Biochemist: This site mixes two demands. The target, the serine-protein kinase RsbW from a Chlamydiota bacterium, offers a helix lined with acids (E40, E44, E45), basic residues close by (R23, R38, K112), and greasy side chains between them (F33, M37, L41, L109). A binder has to pair the charges without burying any unmatched, and still cover the grease. Here are the target and the 89-residue minibinder we start from.

Target sequence: MTSSTRSFPTDLSILPHILSWVRKQVEDTPLDFSDKMRIELALEEAVVNMIQHGTAKKFTLICRHKPNREIEFELSDQGDSFNPLTHPERQNKDLPIEEIEVGGVGLPLMKKCMDALFYRREGEKNILTMVKNI

Starting binder sequence: MSIAEDFRRLKDAYRDSNDPEKTLEEVEKLKEELKRQGSEDARRLAELLEAFERILRSSDPHSSDAARQIYRGILRVFVDIDSSERAFQ

Predicted complex (target, then binder):
Amino acid sequence: MTSSTRSFPTDLSILPHILSWVRKQVEDTPLDFSDKMRIELALEEAVVNMIQHGTAKKFTLICRHKPNREIEFELSDQGDSFNPLTHPERQNKDLPIEEIEVGGVGLPLMKKCMDALFYRREGEKNILTMVKNI
Amino acid sequence: MSIAEDFRRLKDAYRDSNDPEKTLEEVEKLKEELKRQGSEDARRLAELLEAFERILRSSDPHSSDAARQIYRGILRVFVDIDSSERAFQ
Repeated sequence: MTSSTRSFPTDLSILPHILSWVRKQVEDTPLDFSDKMRIELALEEAVVNMIQHGTAKKFTLICRHKPNREIEFELSDQGDSFNPLTHPERQNKDLPIEEIEVGGVGLPLMKKCMDALFYRREGEKNILTMVKNI
Repeated sequence: MSIAEDFRRLKDAYRDSNDPEKTLEEVEKLKEELKRQGSEDARRLAELLEAFERILRSSDPHSSDAARQIYRGILRVFVDIDSSERAFQ
């Protein structure tokens, strides 16, 4: 098992740097291109959601790679309590384009991309865990 | 030539480079690839991409919020298409 940790300011201008870090974490996994892209998309949604809806000034990402089992990302901040997994969104497949809900917290995308999602509030920390099986 | 690789280039142009002209180029390439597919999800993605193009070509300074919102819809439909392609091999 390997583990990498990095902290970032809650600033959309550094999103490319955040996503570059995520990409490096999945680069050496045996996942195919599509699965690696899904991890990046899920992390993008999670980070953008935290920056836009949260109150923290910085956050931390931890990546834990368990070879032949899973890769896990943990997103944590010390902002006000916010659980992105309890915000329901309407199914967009059955709606006209003008009714598609594009401003939600991105839960349907994260669910489609990852194998498991967990949220917990630990003391003053929000912790979102995102798992992709290998 | 895969949808996933076409989408990666669009994402890089829009999110990483913030380059409107390159983003429009990648939108056109993705739309052409989607024409080869007859699924409802491919049609929906093409419609979202057309709306995205209209917003990106607009000179309205508030268009960036609208573009960002449509882009998130694009992501959701793309994942559906990618899942369907993998289910058929």

Structural biologist: The binder's helices 1 and 4 do most of the touching, and helix 3 adds contacts at one edge. Keep in mind that every structure and every verdict on binding here comes out of a model; none has been measured.

Biochemist: Start on helix 4 with S83->E. The binder's S83 hydrogen-bonds to the target's R38. Classify this mutant as affinity-enhancing, affinity-reducing or neutral.

Structural biologist: Predicted neutral, so the baseline stays as it was. E83 forms a salt bridge with the target's K112 instead, while the binder's F7 loses its packing on L41. Perhaps the new charge pair only makes up for what is lost.

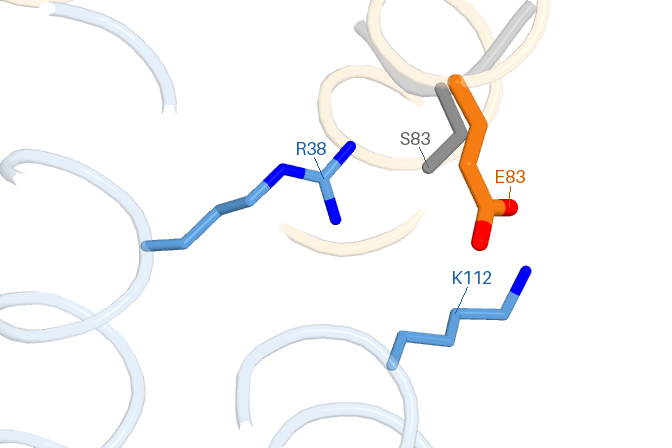
Close-up of S83->E, with the old side chain gray, the new one orange, and the target's R38 and K112 blue. Dashes in these pictures mark polar contacts in a single prediction; the text goes by what most predictions agree on, which may be fewer bonds.

Biochemist: Next, a double mutant: R44->S on helix 3 and R86->N on helix 4. R44 packs on the target's K93 and hydrogen-bonds to the backbone of N92, K93 and L95. R86 has a salt bridge with D35, though it also sits near the like-charged R38. Is the pair expected to be affinity-enhancing or affinity-reducing?

Structural biologist: Expected to be reducing, so neither swap is kept. The model can't place either new side chain with confidence. Both are uncharged, so N86 cannot replace the salt bridge to D35, which may contribute. The two swaps can't be separated.

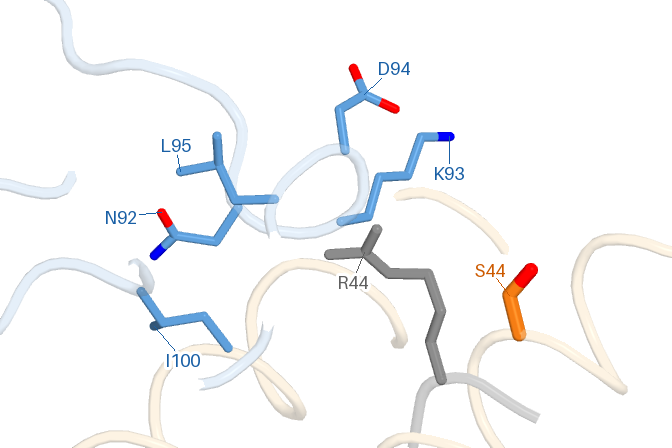
Close-up of R44->S near the target's N92, K93, D94, L95 and I100.

Biochemist: Now D16->Y on helix 1 together with S83->T on helix 4. D16 has a salt bridge with the target's R23, and S83 still bonds to R38. Would you be so kind as to tell me whether this mutant binds more tightly or more loosely than the baseline?

Structural biologist: More tightly, by prediction, and both swaps join the baseline. Y16 packs on the target's L19 and R23 and hydrogen-bonds to E40; T83 keeps the bond to R38. A tyrosine offers both an aromatic surface and a polar group, which may suit this mixed patch, but the gain belongs to the pair.

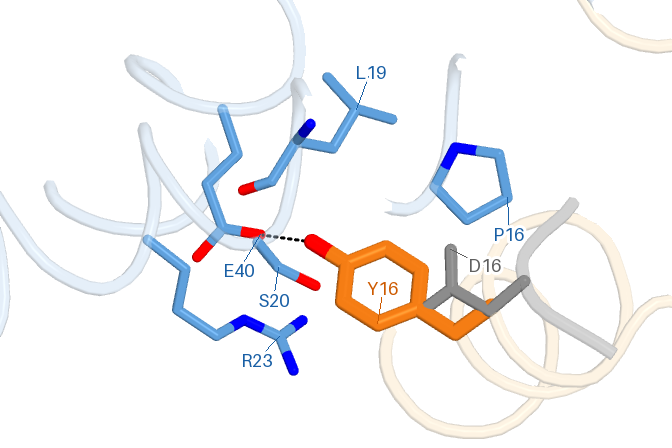
Close-up of D16->Y near the target's P16, L19, S20, R23 and E40.

Biochemist: Q37->E lies in a binder loop, with no steady contact to the target. Could it weaken the interaction?

Structural biologist: Unlikely; the model expects it to strengthen binding, and E37 is carried forward. It makes no steady contact either, so the interface doesn't explain the gain.

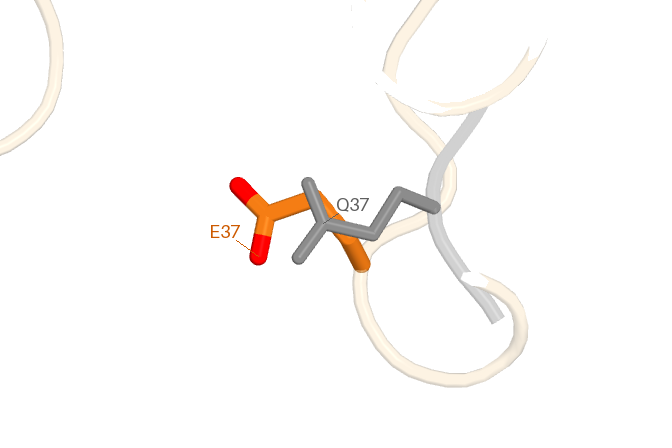
Close-up of Q37->E, where no target residue is close enough to be drawn.

Biochemist: Back to helix 1 for K11->N. K11 has a salt bridge with the target's E40 and packs on L41, but lies close to R23, another positive charge. How would you classify this mutant: enhancing, reducing or neutral?

Structural biologist: Affinity-reducing, by prediction, so K11 stays. The whole pose shifts. N11 packs on the target's F33, while the binder's A4 and E5 lose F33 and F7 loses M37. R72 and L75 pick up E44 and M37. Asparagine has no charge to hold the salt bridge with E40, which is a plausible part of the loss.

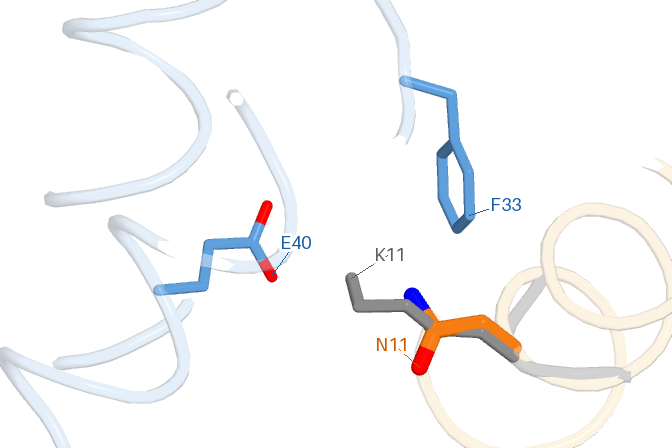
Close-up of K11->N, with the old binder laid onto the new pose, near the target's F33 and E40.

Biochemist: F78->L on helix 4 trades one hydrophobic residue for a smaller one. F78 packs on the target's M37 and L41. Is the swap expected to enhance affinity or reduce it?

Structural biologist: Expected to reduce it, and F78 is retained. L78 has no steady contact with the target, and the binder's R76 loses L109, although K11 gains a salt bridge with E44. The likely cause is the lost packing, since leucine is smaller and has no ring.

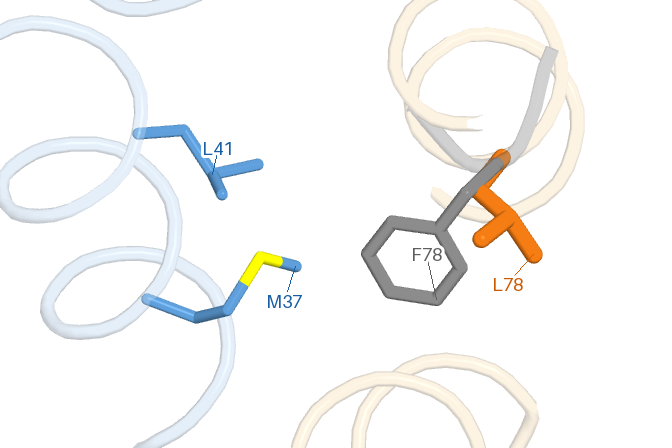
Close-up of F78->L near the target's M37 and L41.

Biochemist: R68->E, also on helix 4, reverses a charge. R68 only grazes the target's L12 and Q52. Would this mutant bind more tightly or more loosely than the baseline, if you'd be so kind?

Structural biologist: Neither; it is predicted to bind about as well, and the baseline is unchanged. E68 has no steady contact, while the binder's R15 gains packing on L19. With so little contact at 68 to begin with, there is probably little to lose.

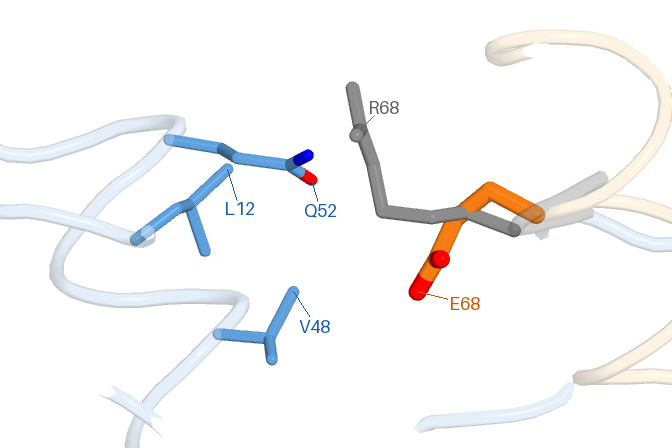
Close-up of R68->E near the target's L12, V48 and Q52.

Biochemist: A triple mutant: Y16->I, L48->R and R72->A. Y16 packs on the target's L19, S20 and R23 and hydrogen-bonds to the backbone of L19. L48, on helix 3, packs on I100. R72, on helix 4, has salt bridges with E45 and E89. Could this set weaken the interaction?

Structural biologist: Yes, the model says it likely does, so all three are dropped. I16 keeps only L19, R48 packs on I97, and A72 merely brushes V105. R8 gains a salt bridge with E40, but R76 loses L109 and R86 loses D32. Alanine has no charge for E45 or E89, a plausible contributor, though no swap is isolated.

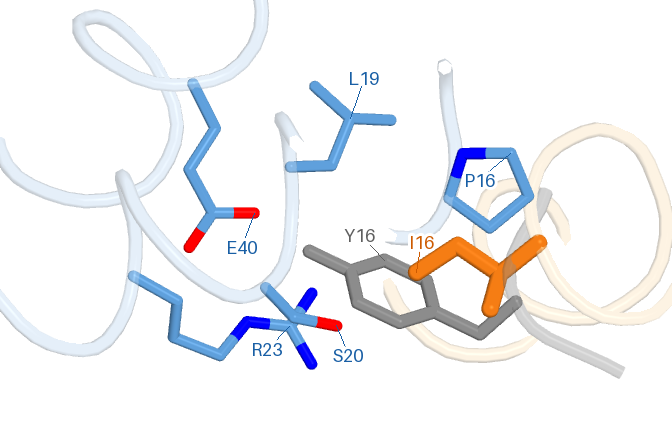
Close-up of Y16->I near the target's P16, L19, S20, R23 and E40.

Biochemist: Another triple: R44->Q, D82->Q and T83->A. In the current pose R44 makes only slight contact with the target's I100, E101 and V102. D82 has a salt bridge with R38 and a hydrogen bond to S34, and T83 bonds to R38. Classify it for me.

Structural biologist: Strongly affinity-reducing, by prediction; the baseline holds. Q44 actually gains, packing on K93 and bonding to its backbone. Q82 keeps S34 but loses the salt bridge, and A83 scarcely meets R38. Elsewhere K11 gains E44, while R76 loses L109 and R86 loses D32. Weaker pairing with R38 may matter, but the three can't be told apart.

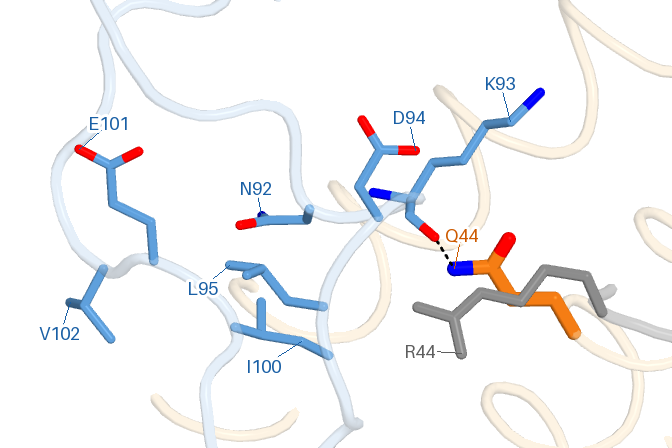
Close-up of R44->Q near the target's N92, K93, D94, L95, I100, E101 and V102.

Biochemist: Then K11->S, D65->E and Y71->F. K11 has its salt bridge with E40 and packing on L41, D65 has no steady contact, and Y71 lightly touches E44. Is this mutant expected to be enhancing or reducing?

Structural biologist: Expected to be reducing, by a large margin, so none is kept. None of the three new side chains has a steady contact with the target. R15 gains L19, but Y16 loses it and R86 loses D32. Serine is short and uncharged, so losing the E40 pairing is a reasonable suspect, not a proven one.

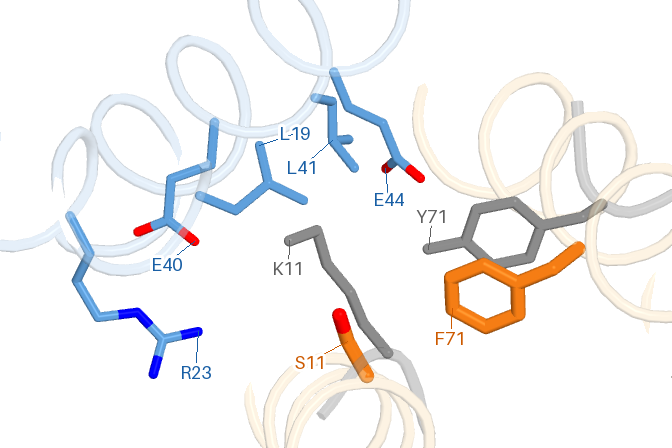
Close-up of K11->S and Y71->F near the target's L19, R23, E40, L41 and E44.

Biochemist: R8->W on helix 1 comes with R72->H on helix 4. R8 packs on the target's F33 and M37 but sits near the like-charged R23; R72 has its salt bridges with E45 and E89. Tighter or looser than the baseline, would you say?

Structural biologist: More loosely, unfortunately, in the model's view, and both arginines stay. W8 packs on R23, F33, M37 and E40, a broader contact than before. H72 keeps only a hydrogen bond to E45. K11 gains E40 packing and an E44 salt bridge, while A4 loses F33 and F7 loses M37. The weaker charge pairing at 72 may outweigh the tryptophan's packing.

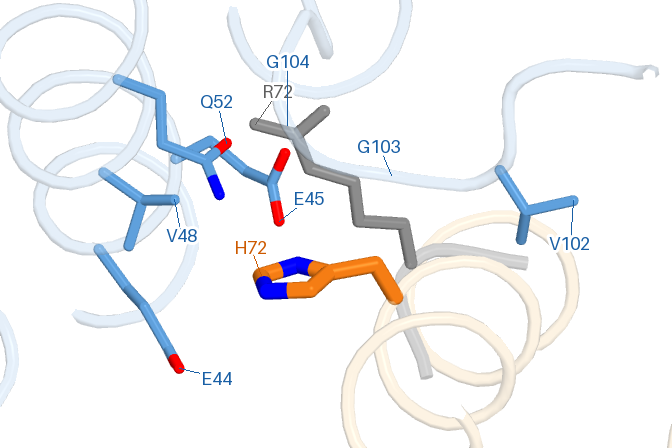
Close-up of R72->H near the target's E44, E45, V48, Q52, V102, G103 and G104.

Biochemist: R8->L alone, then. It removes the positive charge beside R23 and leaves a greasy side chain facing F33 and M37. Could that weaken the interaction?

Structural biologist: Yes, it likely does, according to the prediction, so R8 remains. L8 still packs on F33 and M37, and the only other recorded change is R76 losing L109. The contacts at position 8 don't explain the result.

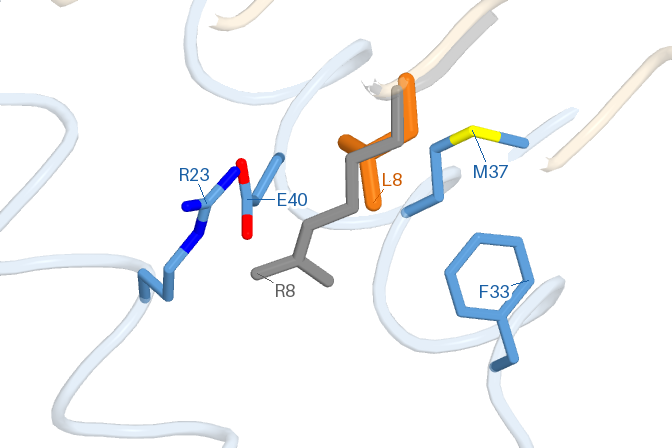
Close-up of R8->L near the target's R23, F33, M37 and E40.

Biochemist: Three on helix 4: A66->V, Y71->F and D80->N. A66 and Y71 have only slight contact, with the target's P96 and E44. D80 has a salt bridge with K112. How do you classify the mutant?

Structural biologist: Affinity-reducing, and predicted to be far worse, so the baseline stands. V66 and F71 have no steady contact, and N80 has a hydrogen bond to K112 in place of the salt bridge. K11 loses L41, and both L75 and R76 lose L109. Giving up the negative charge opposite K112 may hurt, but the trio hides each share.

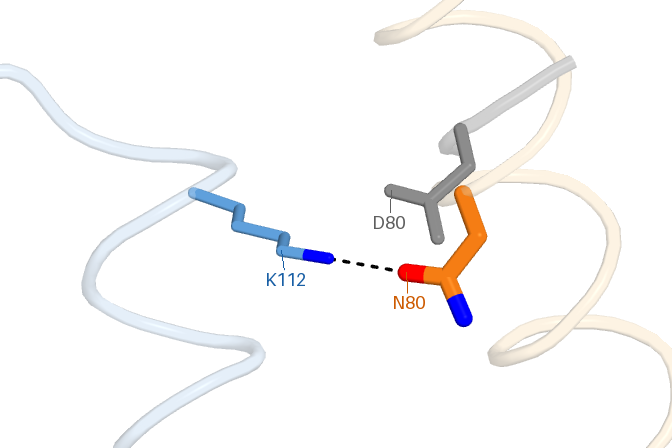
Close-up of D80->N near the target's K112.

Biochemist: R15->Y, F78->T and R86->K. R15 packs on and has a salt bridge with the target's E44. F78 packs on M37 and L41. R86 has salt bridges with D32 and D35, and packs on and hydrogen-bonds to S34. Enhancing or reducing, do you expect?

Structural biologist: Expected to be neither, so the baseline is unchanged. Y15 packs on L15, P16, L19 and E44 and hydrogen-bonds to E44. T78 has no steady contact. K86 keeps the D35 salt bridge and S34 packing, but not D32. A4 gains M37, and Y16 trades L19 packing for P16, while F7 and K11 lose M37 and L41. New aromatic packing at 15 may offset the loss at 78.

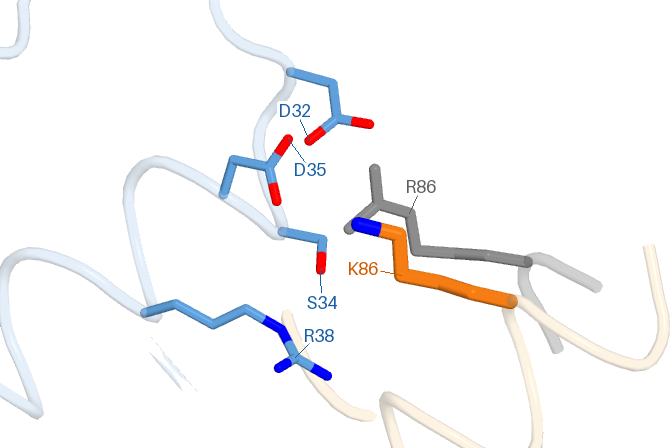
Close-up of R86->K near the target's D32, S34, D35 and R38.

Biochemist: Y16->I returns, this time with G73->Q. Y16 has its L19, S20 and R23 contacts, and G73 slightly touches V102. May I ask whether this mutant binds more tightly or more loosely?

Structural biologist: Neither; it is predicted to bind about as well, and Y16 and G73 stay. I16 keeps only the packing on L19, while Q73 packs on I100. That new contact may compensate, but the pair doesn't show how isoleucine fares alone.

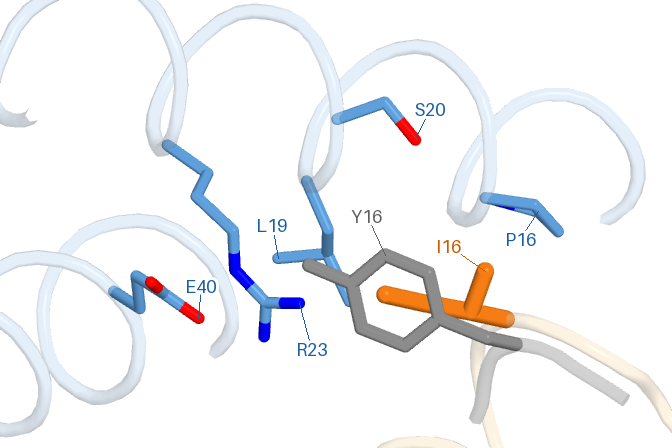
Close-up of Y16->I near the target's P16, L19, S20, R23 and E40.

Biochemist: K11->H, L75->A and R76->F. K11 has the E40 salt bridge and L41 packing. L75 packs on L41 and L109. R76 has salt bridges with E45 and E89 and packs on L109. Could these weaken the interaction?

Structural biologist: Unlikely; the model expects stronger binding, and all three join the baseline. H11 packs on M37 and E40 and hydrogen-bonds to E40. A75 keeps L41, and F76 packs on V105, P108, L109 and K112. R8 loses F33 and F78 loses M37. An aromatic ring suits that largely greasy patch, perhaps enough to repay two lost salt bridges, though the credit is shared.

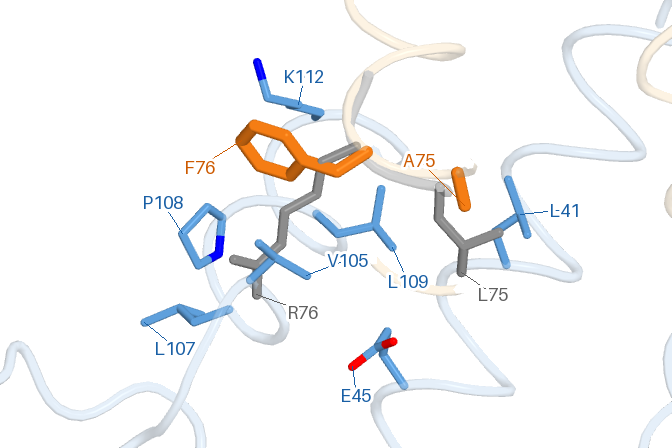
Close-up of R76->F and L75->A near the target's L41, E45, V105, L107, P108, L109 and K112.

Biochemist: From this new baseline, R8->H, R15->A and F78->W. R8 now packs on M37 alone and still sits near R23. R15 packs on L19 and has a salt bridge with E44. F78 no longer has a steady contact. Your classification?

Structural biologist: Affinity-enhancing, by prediction, and all three are carried forward. H8 packs on F33 and M37, A15 only skims P16 and L19, and W78 packs on M37 and L41. R72 gains packing on E45, and E5 loses F33. Tryptophan's larger aromatic surface probably helps restore the packing at 78, but the three swaps aren't separated.

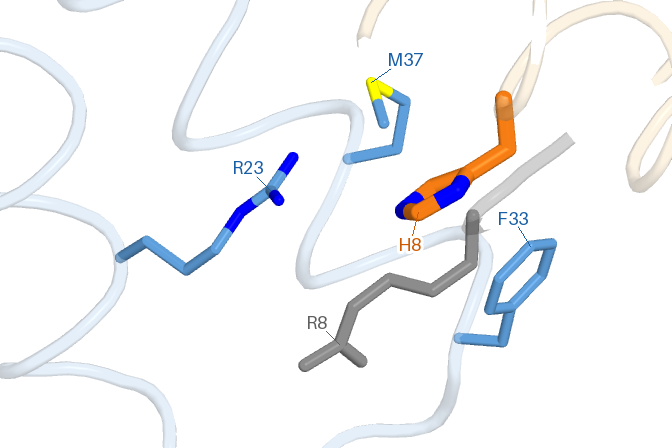
Close-up of R8->H near the target's R23, F33 and M37.

Biochemist: Y16->F, Q69->E and R86->M. Y16 packs on L19, S20, R23 and E40, and hydrogen-bonds to E40 and to the backbone of L19. Q69 slightly touches V102 and G103. R86 has salt bridges with D32 and D35 and packs on S34. Is an enhancing or a reducing effect expected?

Structural biologist: Reducing is expected, so none is kept. F16 still packs on L19, S20 and R23 but loses both hydrogen bonds. E69 packs on L95, M86 has no steady contact, and R68 gains a salt bridge with E44. Methionine has no charge for D32 or D35, and phenylalanine lacks the hydroxyl; either loss could contribute.

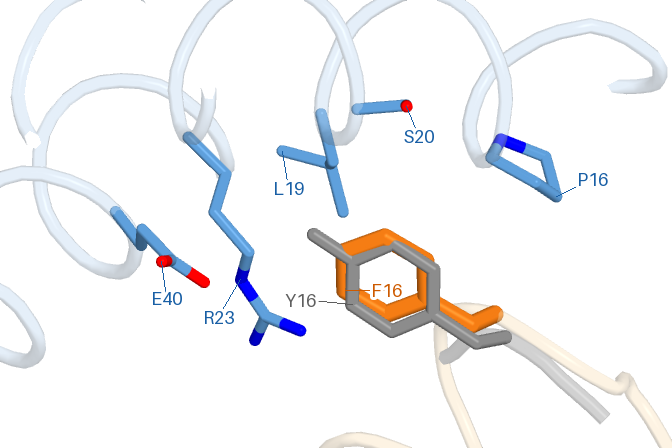
Close-up of Y16->F near the target's P16, L19, S20, R23 and E40.

Biochemist: So which design ends up on top?

Structural biologist: The baseline that mutant failed to beat. It carries R8->H, K11->H, R15->A, D16->Y, Q37->E, L75->A, R76->F, F78->W and S83->T, and is predicted to bind far better than the starting design.

Final binder sequence: MSIAEDFHRLHDAYAYSNDPEKTLEEVEKLKEELKREGSEDARRLAELLEAFERILRSSDPHSSDAARQIYRGIAFVWVDIDTSERAFQ

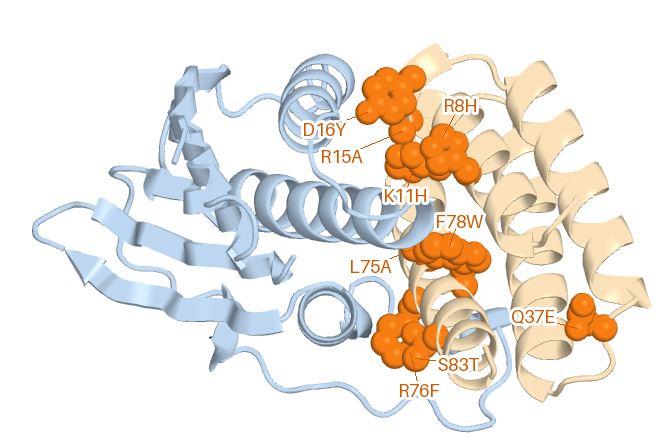
The whole final complex, with the target pale blue, the binder pale orange, and the side chains that differ from the start shown as orange spheres.

Biochemist: What does this target want from a binder, then?

Structural biologist: The predictions favor aromatic side chains on the greasy surfaces: W78 over M37 and L41, and F76 against V105, P108 and L109, with small A75 beside it. Leucine at 78 is predicted to hurt on its own; threonine is tolerated only in company. At 16, tyrosine looks best because it packs and hydrogen-bonds, although isoleucine and phenylalanine were judged only alongside other swaps.

Biochemist: And the polar positions?

Structural biologist: Position 11 should keep a partner for E40: histidine does, while asparagine alone is predicted to weaken binding. Histidine also appears in the best design at 8, where leucine alone does worse for reasons the contacts don't show. Keep R72 for E45, R86 for D32 and D35, D80 for K112, and D82 and T83 for R38. Uncharged replacements at 72, 80, 82 and 86 appear only in losing mutants, always in company, so that advice is cautious. Lysine at 86 and glutamate at 83 seem tolerable. Avoid stripping charge from those pairs or shrinking the aromatics, and accept that some gains, like Q37->E, have no visible cause at the interface.